The starting design is a 64-residue minibinder that lays two helices against an HTH MarR-type domain-containing protein from Paenibacillus.

Target: MDIQDQSAVGRLMEVMRQLRRSQIHKVSFEGYNPSMVRVLFLLGRRGSPLAGLTVSEISSLMEVTPPTVTPLIKTLEADGLVLRINDQEDRRVVRVRLTEKGRALYQRAREMNFAFMKRISEHLGEEKTEQLADLLEEVVDYMRTRTPEE

Starting design: EEEEEEELIELFDDAFIFFLSISEAIEEEESSSGSDDEETDEYEDFLFFLAFAFYFAAFRAFLK

Structure prediction before any mutation:
């Protein structure tokens, strides 16, 4: 490695590449892939315990098409994590809600999410965690300023 | 008021969901046989980094 290629920008780009290659985003929680985890979070945060969400609402919130959502719901239903319920006012509308088992899994996933970030913070220590957060926030703010749509 | 606590919890959960969504989208692009541009890979590295940055910032806010 040439020392002269170790500019701050070059180092940053390599760190970003290594971060993505580390596959931290491959959060397989208790055998469920990231898309299924997203569905659980949406149902837990947005769904009424009684009414749940329609497939259309889930599709919209995930920014994918309904055919993409249906297999995820089928898998979660087969595992007893969600229930499909016909809407009382329109039988053609299917709503999806968490079961007790599904809600328990959702809560454990939330705890895992917090624990993951907490482990990073503990490794760095409080001072470095604050410094990193400050620097990352500056980058985020800069990128937001560069897209002046509204 | 309790809006501050609810906002922080919602922000952290939303940042996590967003991070996962960006990660899934990038993986789908990598699986495509049409993606052979190294400049595209650098852009995807940067998008992943931004999603993580937002996720980490939400975590710090949650800790206060």
């Amino acid at each position: 490695m040439d020392i002269q290629d170790q500019s701050a920008v070059g180092r940053l780009m390599e760190v970003m590449r290594q971060l993505r290659r580390s596959q931290i985003h491959k959060v397989s929680f208790e055998g469920y892939n990231p898309s299924m985890v997203r569905v659980l979070f949406l149902l837990g945060r947005r769904g009424s315990p009684l009414a749940g969400l329609t497939v259309s609402e889930i599709s919209s919130l995930m920014e994918v098409t309904p055919p993409t959502v249906t297999p995820l719901i089928k898998t979660l239903e087969a595992d007893g994590l969600v229930l499909r319920i016909n809407d009382q006012e329109d039988r053609r509308v299917v709503r999806v809600r968490l079961t007790e088992k599904g809600r328990a899994l959702y809560q454990r996933a939330r705890e895992m999410n917090f624990a993951f970030m907490k482990r990073i913070s503990e490794h760095l220590g409080e001072e470095k965690t604050e410094q990193l957060a400050d620097l990352l926030e500056e980058v985020v703010d800069y990128m937001r300023t560069r897209t002046p749509e509204e | 008021e309790e809006e501050e606590e609810e906002e922080l919890i919602e922000l952290f959960d939303d940042a996590f969901i967003f991070f996962l969504s960006i990660s899934e989208a990038i993986e789908e692009e990598e699986s495509s046989s049409g993606s052979d541009d190294e400049e595209t890979d650098e852009y995807e590295d940067f998008l992943f980094f931004l999603a993580f940055a937002f996720y980490f910032a939400a975590f710090r806010a949650f800790l206060k």

The binder's first helix rests on target Phe41 and the loop around His25, pairing acidic side chains with nearby arginines and a lysine. Its second helix presses aromatic rings onto target Met16, Leu19, Met117 and Leu136. All structures and binding effects here are computed, not measured in a laboratory.

## Candidate 1: F54R

Binder Phe54, in the second helix, only grazes target Val140. With F54R, would the binder hold on more firmly?

Result: Yes, it is predicted to hold more firmly, and this becomes the running best. Arg54 rests against target Val140, probably using the hydrocarbon stem of its side chain.

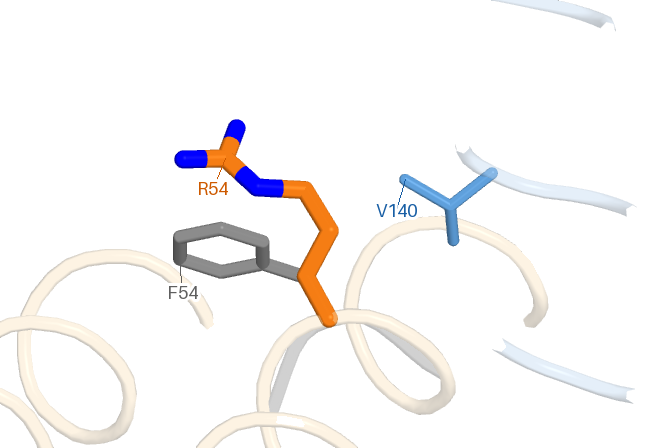
F54R beside target Val140, with the old side chain gray, the new one orange and the target's residues blue. The close-ups each come from a single predicted structure, whose polar contacts are dashed; the text goes by what most predictions agree on, which may be fewer bonds.

## Candidate 2: R60E, L63V

Binder Arg60 forms salt bridges with target Asp134 and Glu137, while binder Leu63 brushes target Ser121 and Thr129. Plainly put, do R60E and L63V help or harm binding?

Result: Neither, really, in the prediction, so the running best stands. Glu60 sits near the like-charged target Glu130, and Val63 meets target Phe114. A loss and a gain may cancel.

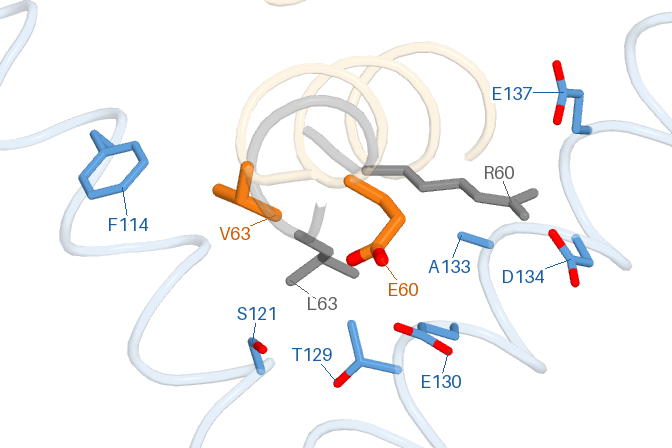
R60E and L63V with target Phe114, Glu130, Asp134 and Glu137.

## Candidate 3: E10M, I26Y, F59Y

Binder Glu10 contacts target Arg45, Ile26 grazes target Arg20, and Phe59 covers target Phe114, Met117, Lys118 and Ser121. Do E10M, I26Y and F59Y leave binding intact?

Result: No, they impair predicted binding and are dropped. Tyr26 leans on target Arg20, which loses its salt bridge to binder Glu30. Met10 merely skims target Arg46, and Tyr59 keeps only target Phe114 and Met117. Any of these changes could contribute.

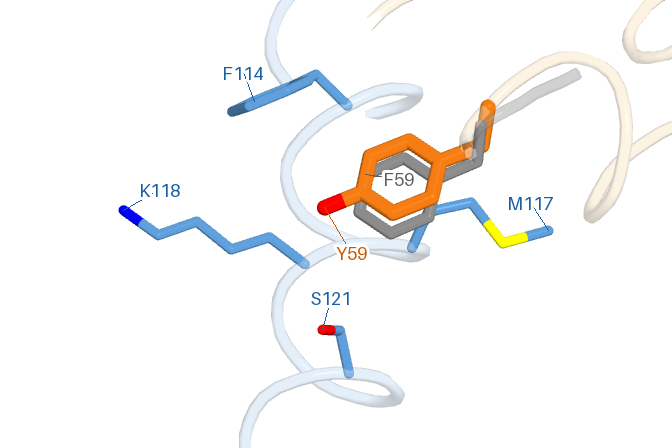
F59Y with target Phe114, Met117, Lys118 and Ser121.

## Candidate 4: D14A, F48Y, Y55H

Binder Asp14 pairs with target Arg45, Phe48 lies against target Leu19, Arg20, Ile24 and His25, and Tyr55 contacts target Asn113, Phe116 and Met117. Does the D14A, F48Y, Y55H variant bind more tightly than the running best?

Result: No, about as tightly in the model, and it is not kept. Ala14 loses the bridge, Tyr48 retains target Leu19 and Arg20, and His55 preserves a hydrogen bond to target Asn113. Binder Asp13 picks up target Arg45, perhaps compensating.

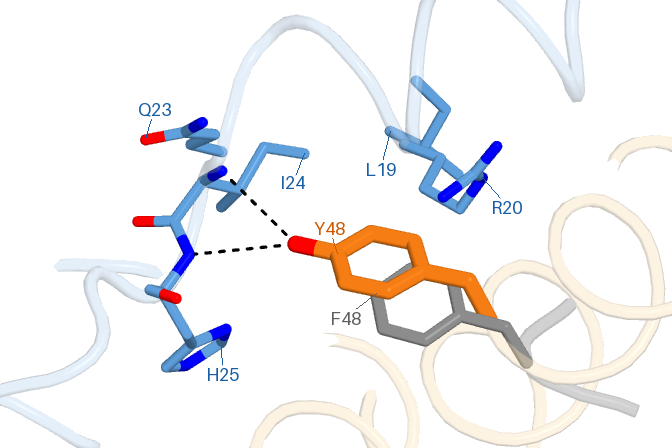
F48Y with target Leu19, Arg20, Ile24 and His25.

## Candidate 5: D13N, Y55M, F56L

Binder Asp13 pairs with target Arg110, Tyr55 hydrogen-bonds to target Asn113, and Phe56 nestles among target Met117, Leu132 and Leu136. Would D13N, Y55M and F56L give a firmer hold?

Result: No, the predicted hold is far weaker, and they are discarded. No reliable bound arrangement emerges. Removing a charge and two rings plausibly undermines the interface, but the effects cannot be separated.

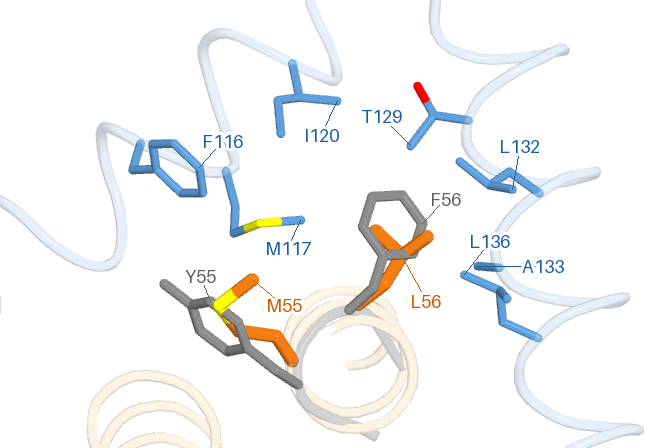
F56L and Y55M with target Phe116, Met117, Leu132 and Leu136.

## Candidate 6: F16T, F46W, F52L

Binder Phe16 touches target Phe41 and Asn113, Phe46 touches target Met16 and Met143, and Phe52 touches target Leu19, Ile24 and Met117. Do F16T, F46W and F52L help or harm?

Result: They harm predicted binding and are dropped. The binder's placement is too uncertain to read contacts from, though resizing these packed rings may spoil the fit.

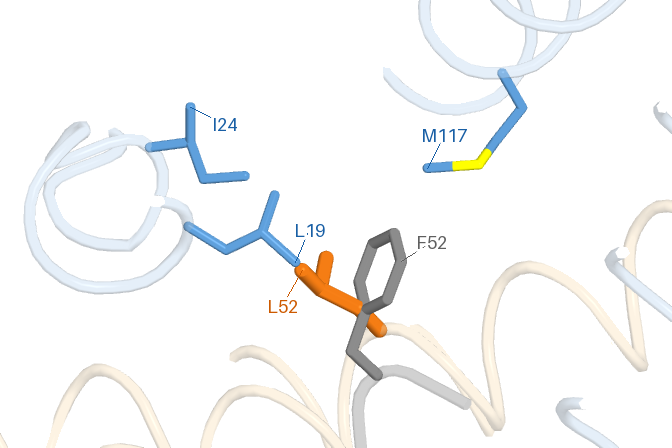
F52L with target Leu19, Ile24 and Met117.

## Candidate 7: S21W, D41Q

Binder Ser21 and Asp41 lightly touch target Arg38 and Arg20, respectively. Do S21W and D41Q leave binding intact?

Result: Yes, computed binding is essentially untouched, and the running best stays. Trp21 lies against target Arg38 and Glu63, and Gln41 hydrogen-bonds to target Arg20. These added contacts bring no evident gain.

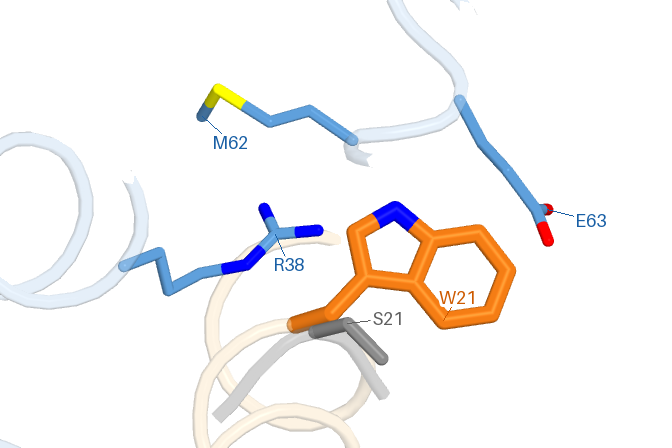
S21W with target Arg38, Met62 and Glu63.

## Candidate 8: D14E

Binder Asp14, in the first helix, bridges to target Arg45. Does the D14E variant bind more tightly than the running best?

Result: No, it is expected to bind about as tightly, and is set aside. The longer Glu14 finds no stable partner, suggesting that this bridge is dispensable.

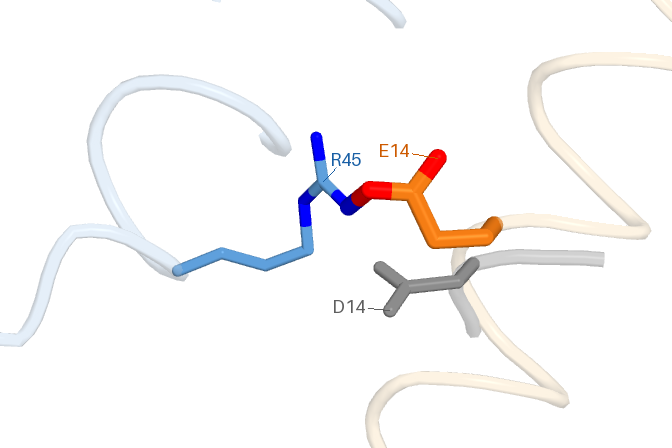
D14E with target Arg45.

## Candidate 9: F19H, F56T, F59Y

Binder Phe19 rests on target Ile24 and His25, while binder Phe56 and Phe59 share target Met117. Had the binder carried F19H, F56T and F59Y, would it hold more firmly?

Result: No, far less firmly by prediction, and none is kept. The model cannot place the binder with confidence. All three mutations add polarity, which probably suits these largely hydrophobic contacts poorly.

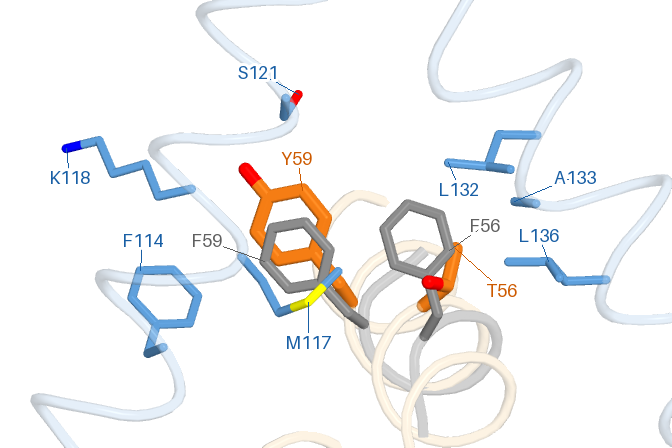
F56T and F59Y with target Phe114, Met117, Leu132 and Leu136.

## Candidate 10: E24Q, A57V

Binder Glu24 contacts target Pro34, hydrogen-bonds to Ser35 and pairs with Arg38. Binder Ala57 has no lasting contact. Do E24Q and A57V help or harm?

Result: They help predicted binding, and both join the running best. Gln24 keeps a hydrogen bond to target Ser35, and binder Ser21 gains one to target Arg38. Val57 reaches target Leu136 and Glu137, possibly filling spare room, though either mutation could be responsible.

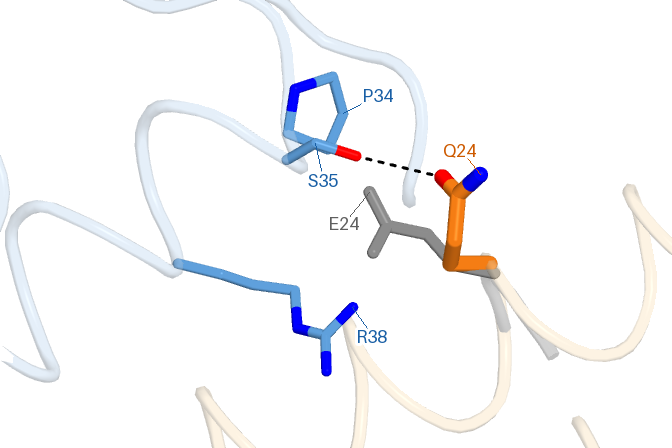
E24Q with target Pro34, Ser35 and Arg38.

## Candidate 11: E44D

Binder Glu44, in the second helix, forms a salt bridge with target Arg20. Does E44D leave binding intact?

Result: Yes, modelled binding is essentially unchanged, and the mutation is not kept. The shorter Asp44 scarcely reaches target Arg20, but other binder acids nearby may make the bridge redundant.

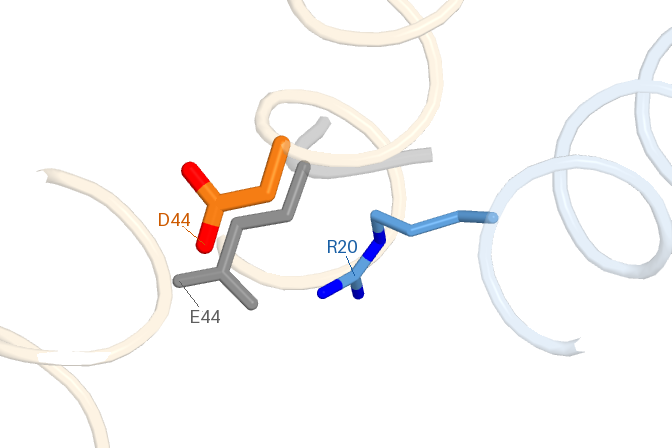
E44D with target Arg20.

## Candidate 12: E44L, F62I

Binder Glu44 still pairs with target Arg20, and Phe62 leans on target Phe114. Does the E44L, F62I variant bind more tightly than the running best?

Result: Yes, more tightly in the prediction, and both carry forward. Leu44 lies along target Arg20, which gains a bridge to binder Asp41, while Ile62 keeps target Phe114. The arginine may favor nonpolar cover alongside a charge partner, but neither mutation is tested alone.

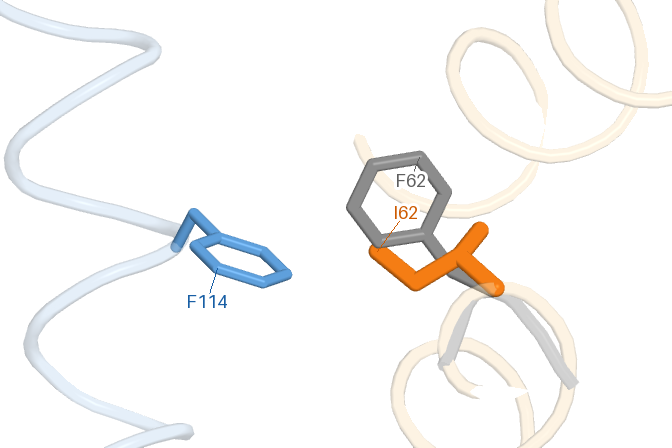
F62I with target Phe114.

## Candidate 13: F19L, R60K

Binder Phe19 covers target Ile24 and His25, and Arg60 bridges to target Glu130, Asp134 and Glu137. Would F19L and R60K give a firmer hold?

Result: No, the expected hold is about as firm as before, so the running best stands. Leu19 loses the loop, and Lys60 bridges only to target Glu130. New bridges from binder Glu10 and Asp14 to target Arg45 and Arg46 may offset this.

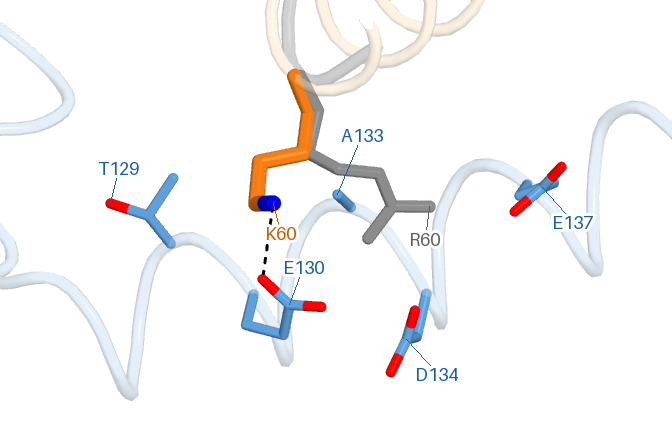
R60K with target Glu130, Asp134 and Glu137.

## Candidate 14: D45F, R54Q, R60I

Binder Asp45 pairs with target Arg20, Arg54 rests on target Val140, and Arg60 engages the target's acidic patch. Do D45F, R54Q and R60I help or harm?

Result: They greatly harm predicted binding and are discarded. Phe45 meets target Met13, Met16 and Arg17, Ile60 meets target Thr129 and Ala133, and Gln54 hardly reaches target Val140. The new packing probably cannot repay losing salt bridges at both sites.

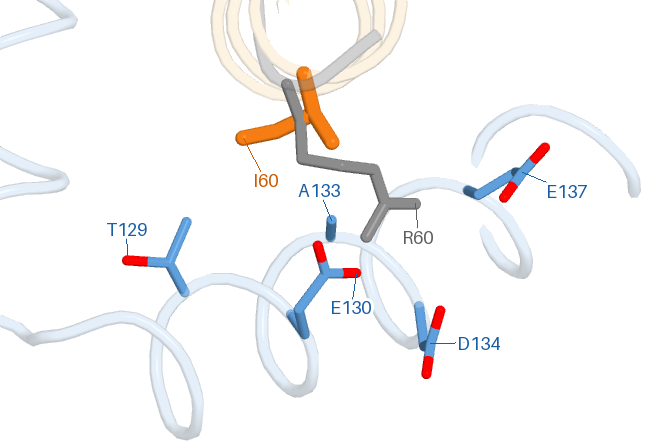
R60I with target Thr129, Glu130, Ala133, Asp134 and Glu137.

## Candidate 15: F48Y

Binder Phe48 sits against target Leu19, Arg20, Ile24 and His25. Does F48Y alone leave binding intact?

Result: Yes, and it improves predicted binding, giving a new running best. Tyr48 hydrogen-bonds to the backbone of target Ile24 and His25 and to the His25 side chain, so its hydroxyl likely explains the gain. Candidate 4 shows neither these bonds nor a gain, perhaps because the rest of its sequence differs.

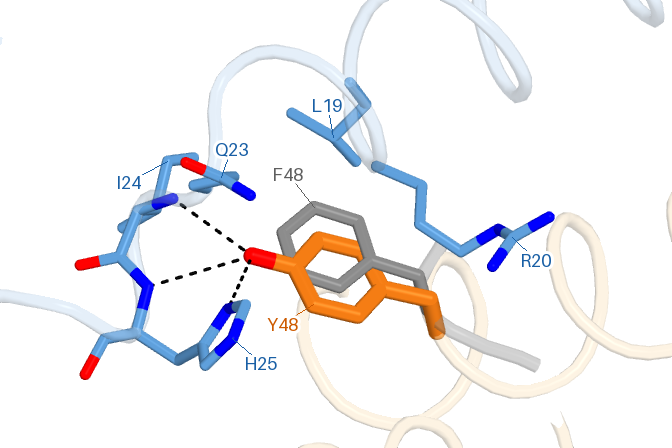
F48Y with target Leu19, Arg20, Ile24 and His25.

## Candidate 16: E27R

Binder Glu27 hydrogen-bonds to target His25 and pairs with Lys26. Does the E27R variant bind more tightly than the running best?

Result: No, less tightly in the model, and it is dropped. Arg27 only brushes target His25, whose backbone also loses its bond to binder Tyr48. Reversing the charge beside a lysine probably unsettles the grip on this loop.

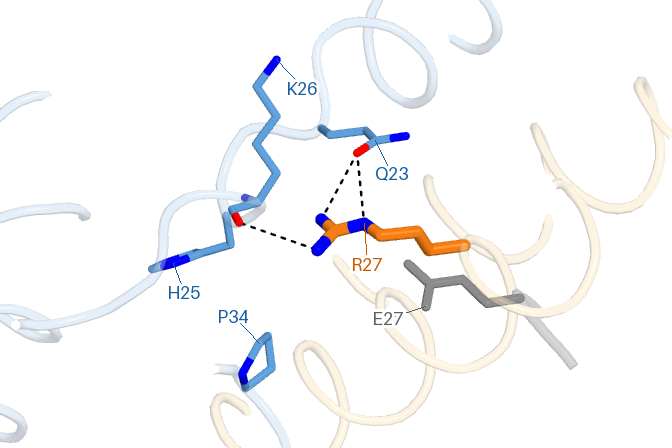
E27R with target His25 and Lys26.

## Candidate 17: S21E

Binder Ser21 hydrogen-bonds to target Arg38. With S21E, would the binder hold more firmly?

Result: No, about as firmly by prediction, so serine stays. Glu21 bridges to target Arg38 and touches Pro34, but binder Ser23 loses its packing and Glu27 its hydrogen bond with target His25, possibly an even trade.

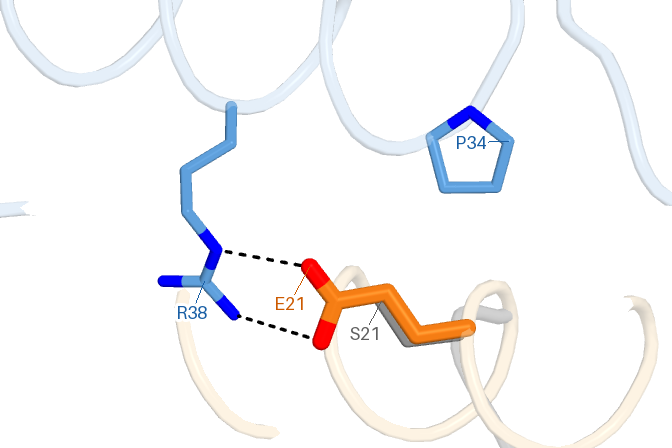
S21E with target Pro34 and Arg38, the old binder laid onto the new pose.

## Candidate 18: S23A

Binder Ser23 lies against target His25. Does S23A help or harm?

Result: Neither, really, for computed binding, and it is not kept. Ala23 makes the same contact, suggesting that the hydroxyl adds little.

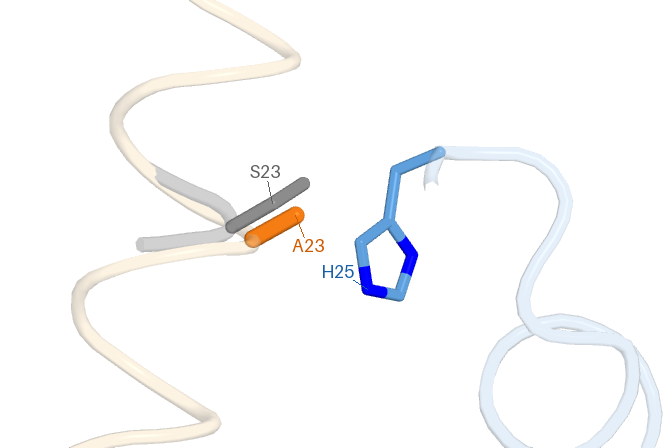
S23A with target His25.

## Candidate 19: F18D, D41M, A61R

Binder Phe18 and Ala61 have no stable target partners, while Asp41 pairs with target Arg20. Do F18D, D41M and A61R leave binding intact?

Result: Yes, and predicted binding improves, so all three are kept. Asp18 makes no lasting contact, Met41 just skims target Arg20, and Arg61 bridges to target Glu137. That bridge is a plausible contributor, but its effect is not isolated.

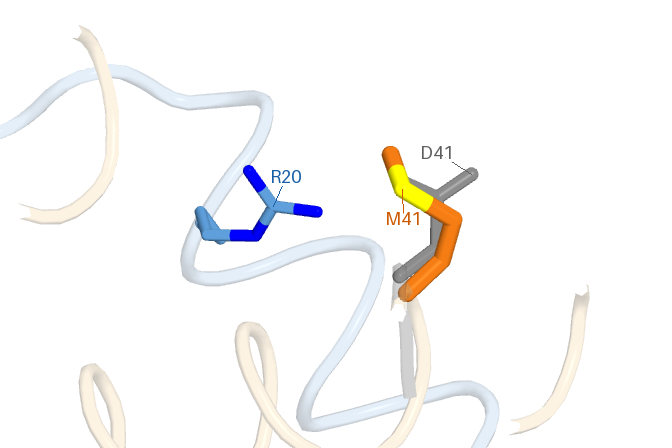
D41M with target Arg20.

## What the target wants

The best design overall is candidate 19, which combines F18D, E24Q, D41M, E44L, F48Y, F54R, A57V, A61R and F62I. It is predicted to bind far better than the start, with a confidently modelled interface.

Final design: EEEEEEELIELFDDAFIDFLSISQAIEEEESSSGSDDEETMEYLDFLYFLAFARYFVAFRRILK

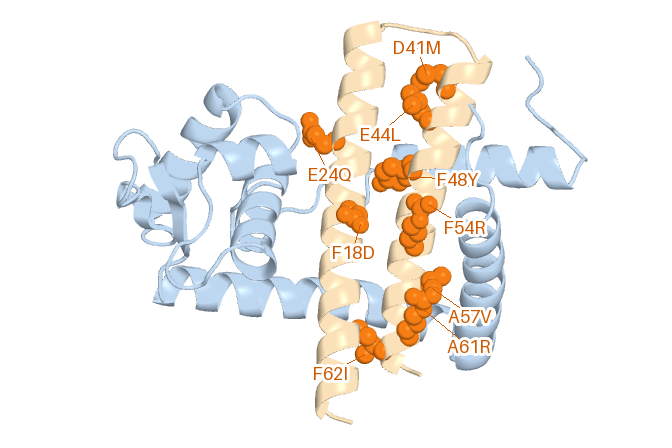
The whole final complex, target pale blue and binder pale orange, with side chains that differ from the start as orange spheres.

The predictions favor an aromatic core: binder Phe16 on target Phe41, binder Phe46, Phe49 and Phe52 around target Met16 and Leu19, and binder Phe12, Tyr55, Phe56 and Phe59 around target Met117. The clearest single gains are binder Tyr48, bonding to the target's His25 loop, and binder Arg54, resting on target Val140. Binder Val57 extends the packing, though it arrives with another mutation.

Around that core, they favor complementary charges: an acid at binder position 27 for target Lys26, acids at binder 30 and 45 for target Arg20, and basic side chains at binder 60 and 61 for target Glu130, Asp134 and Glu137. Binder positions 14, 21 and 23 appear tolerant, and an extra salt bridge does not guarantee a gain. The predictions argue against reversing the charge at binder position 27, replacing several core rings at once, or stripping the charges from binder positions 45, 54 and 60 together.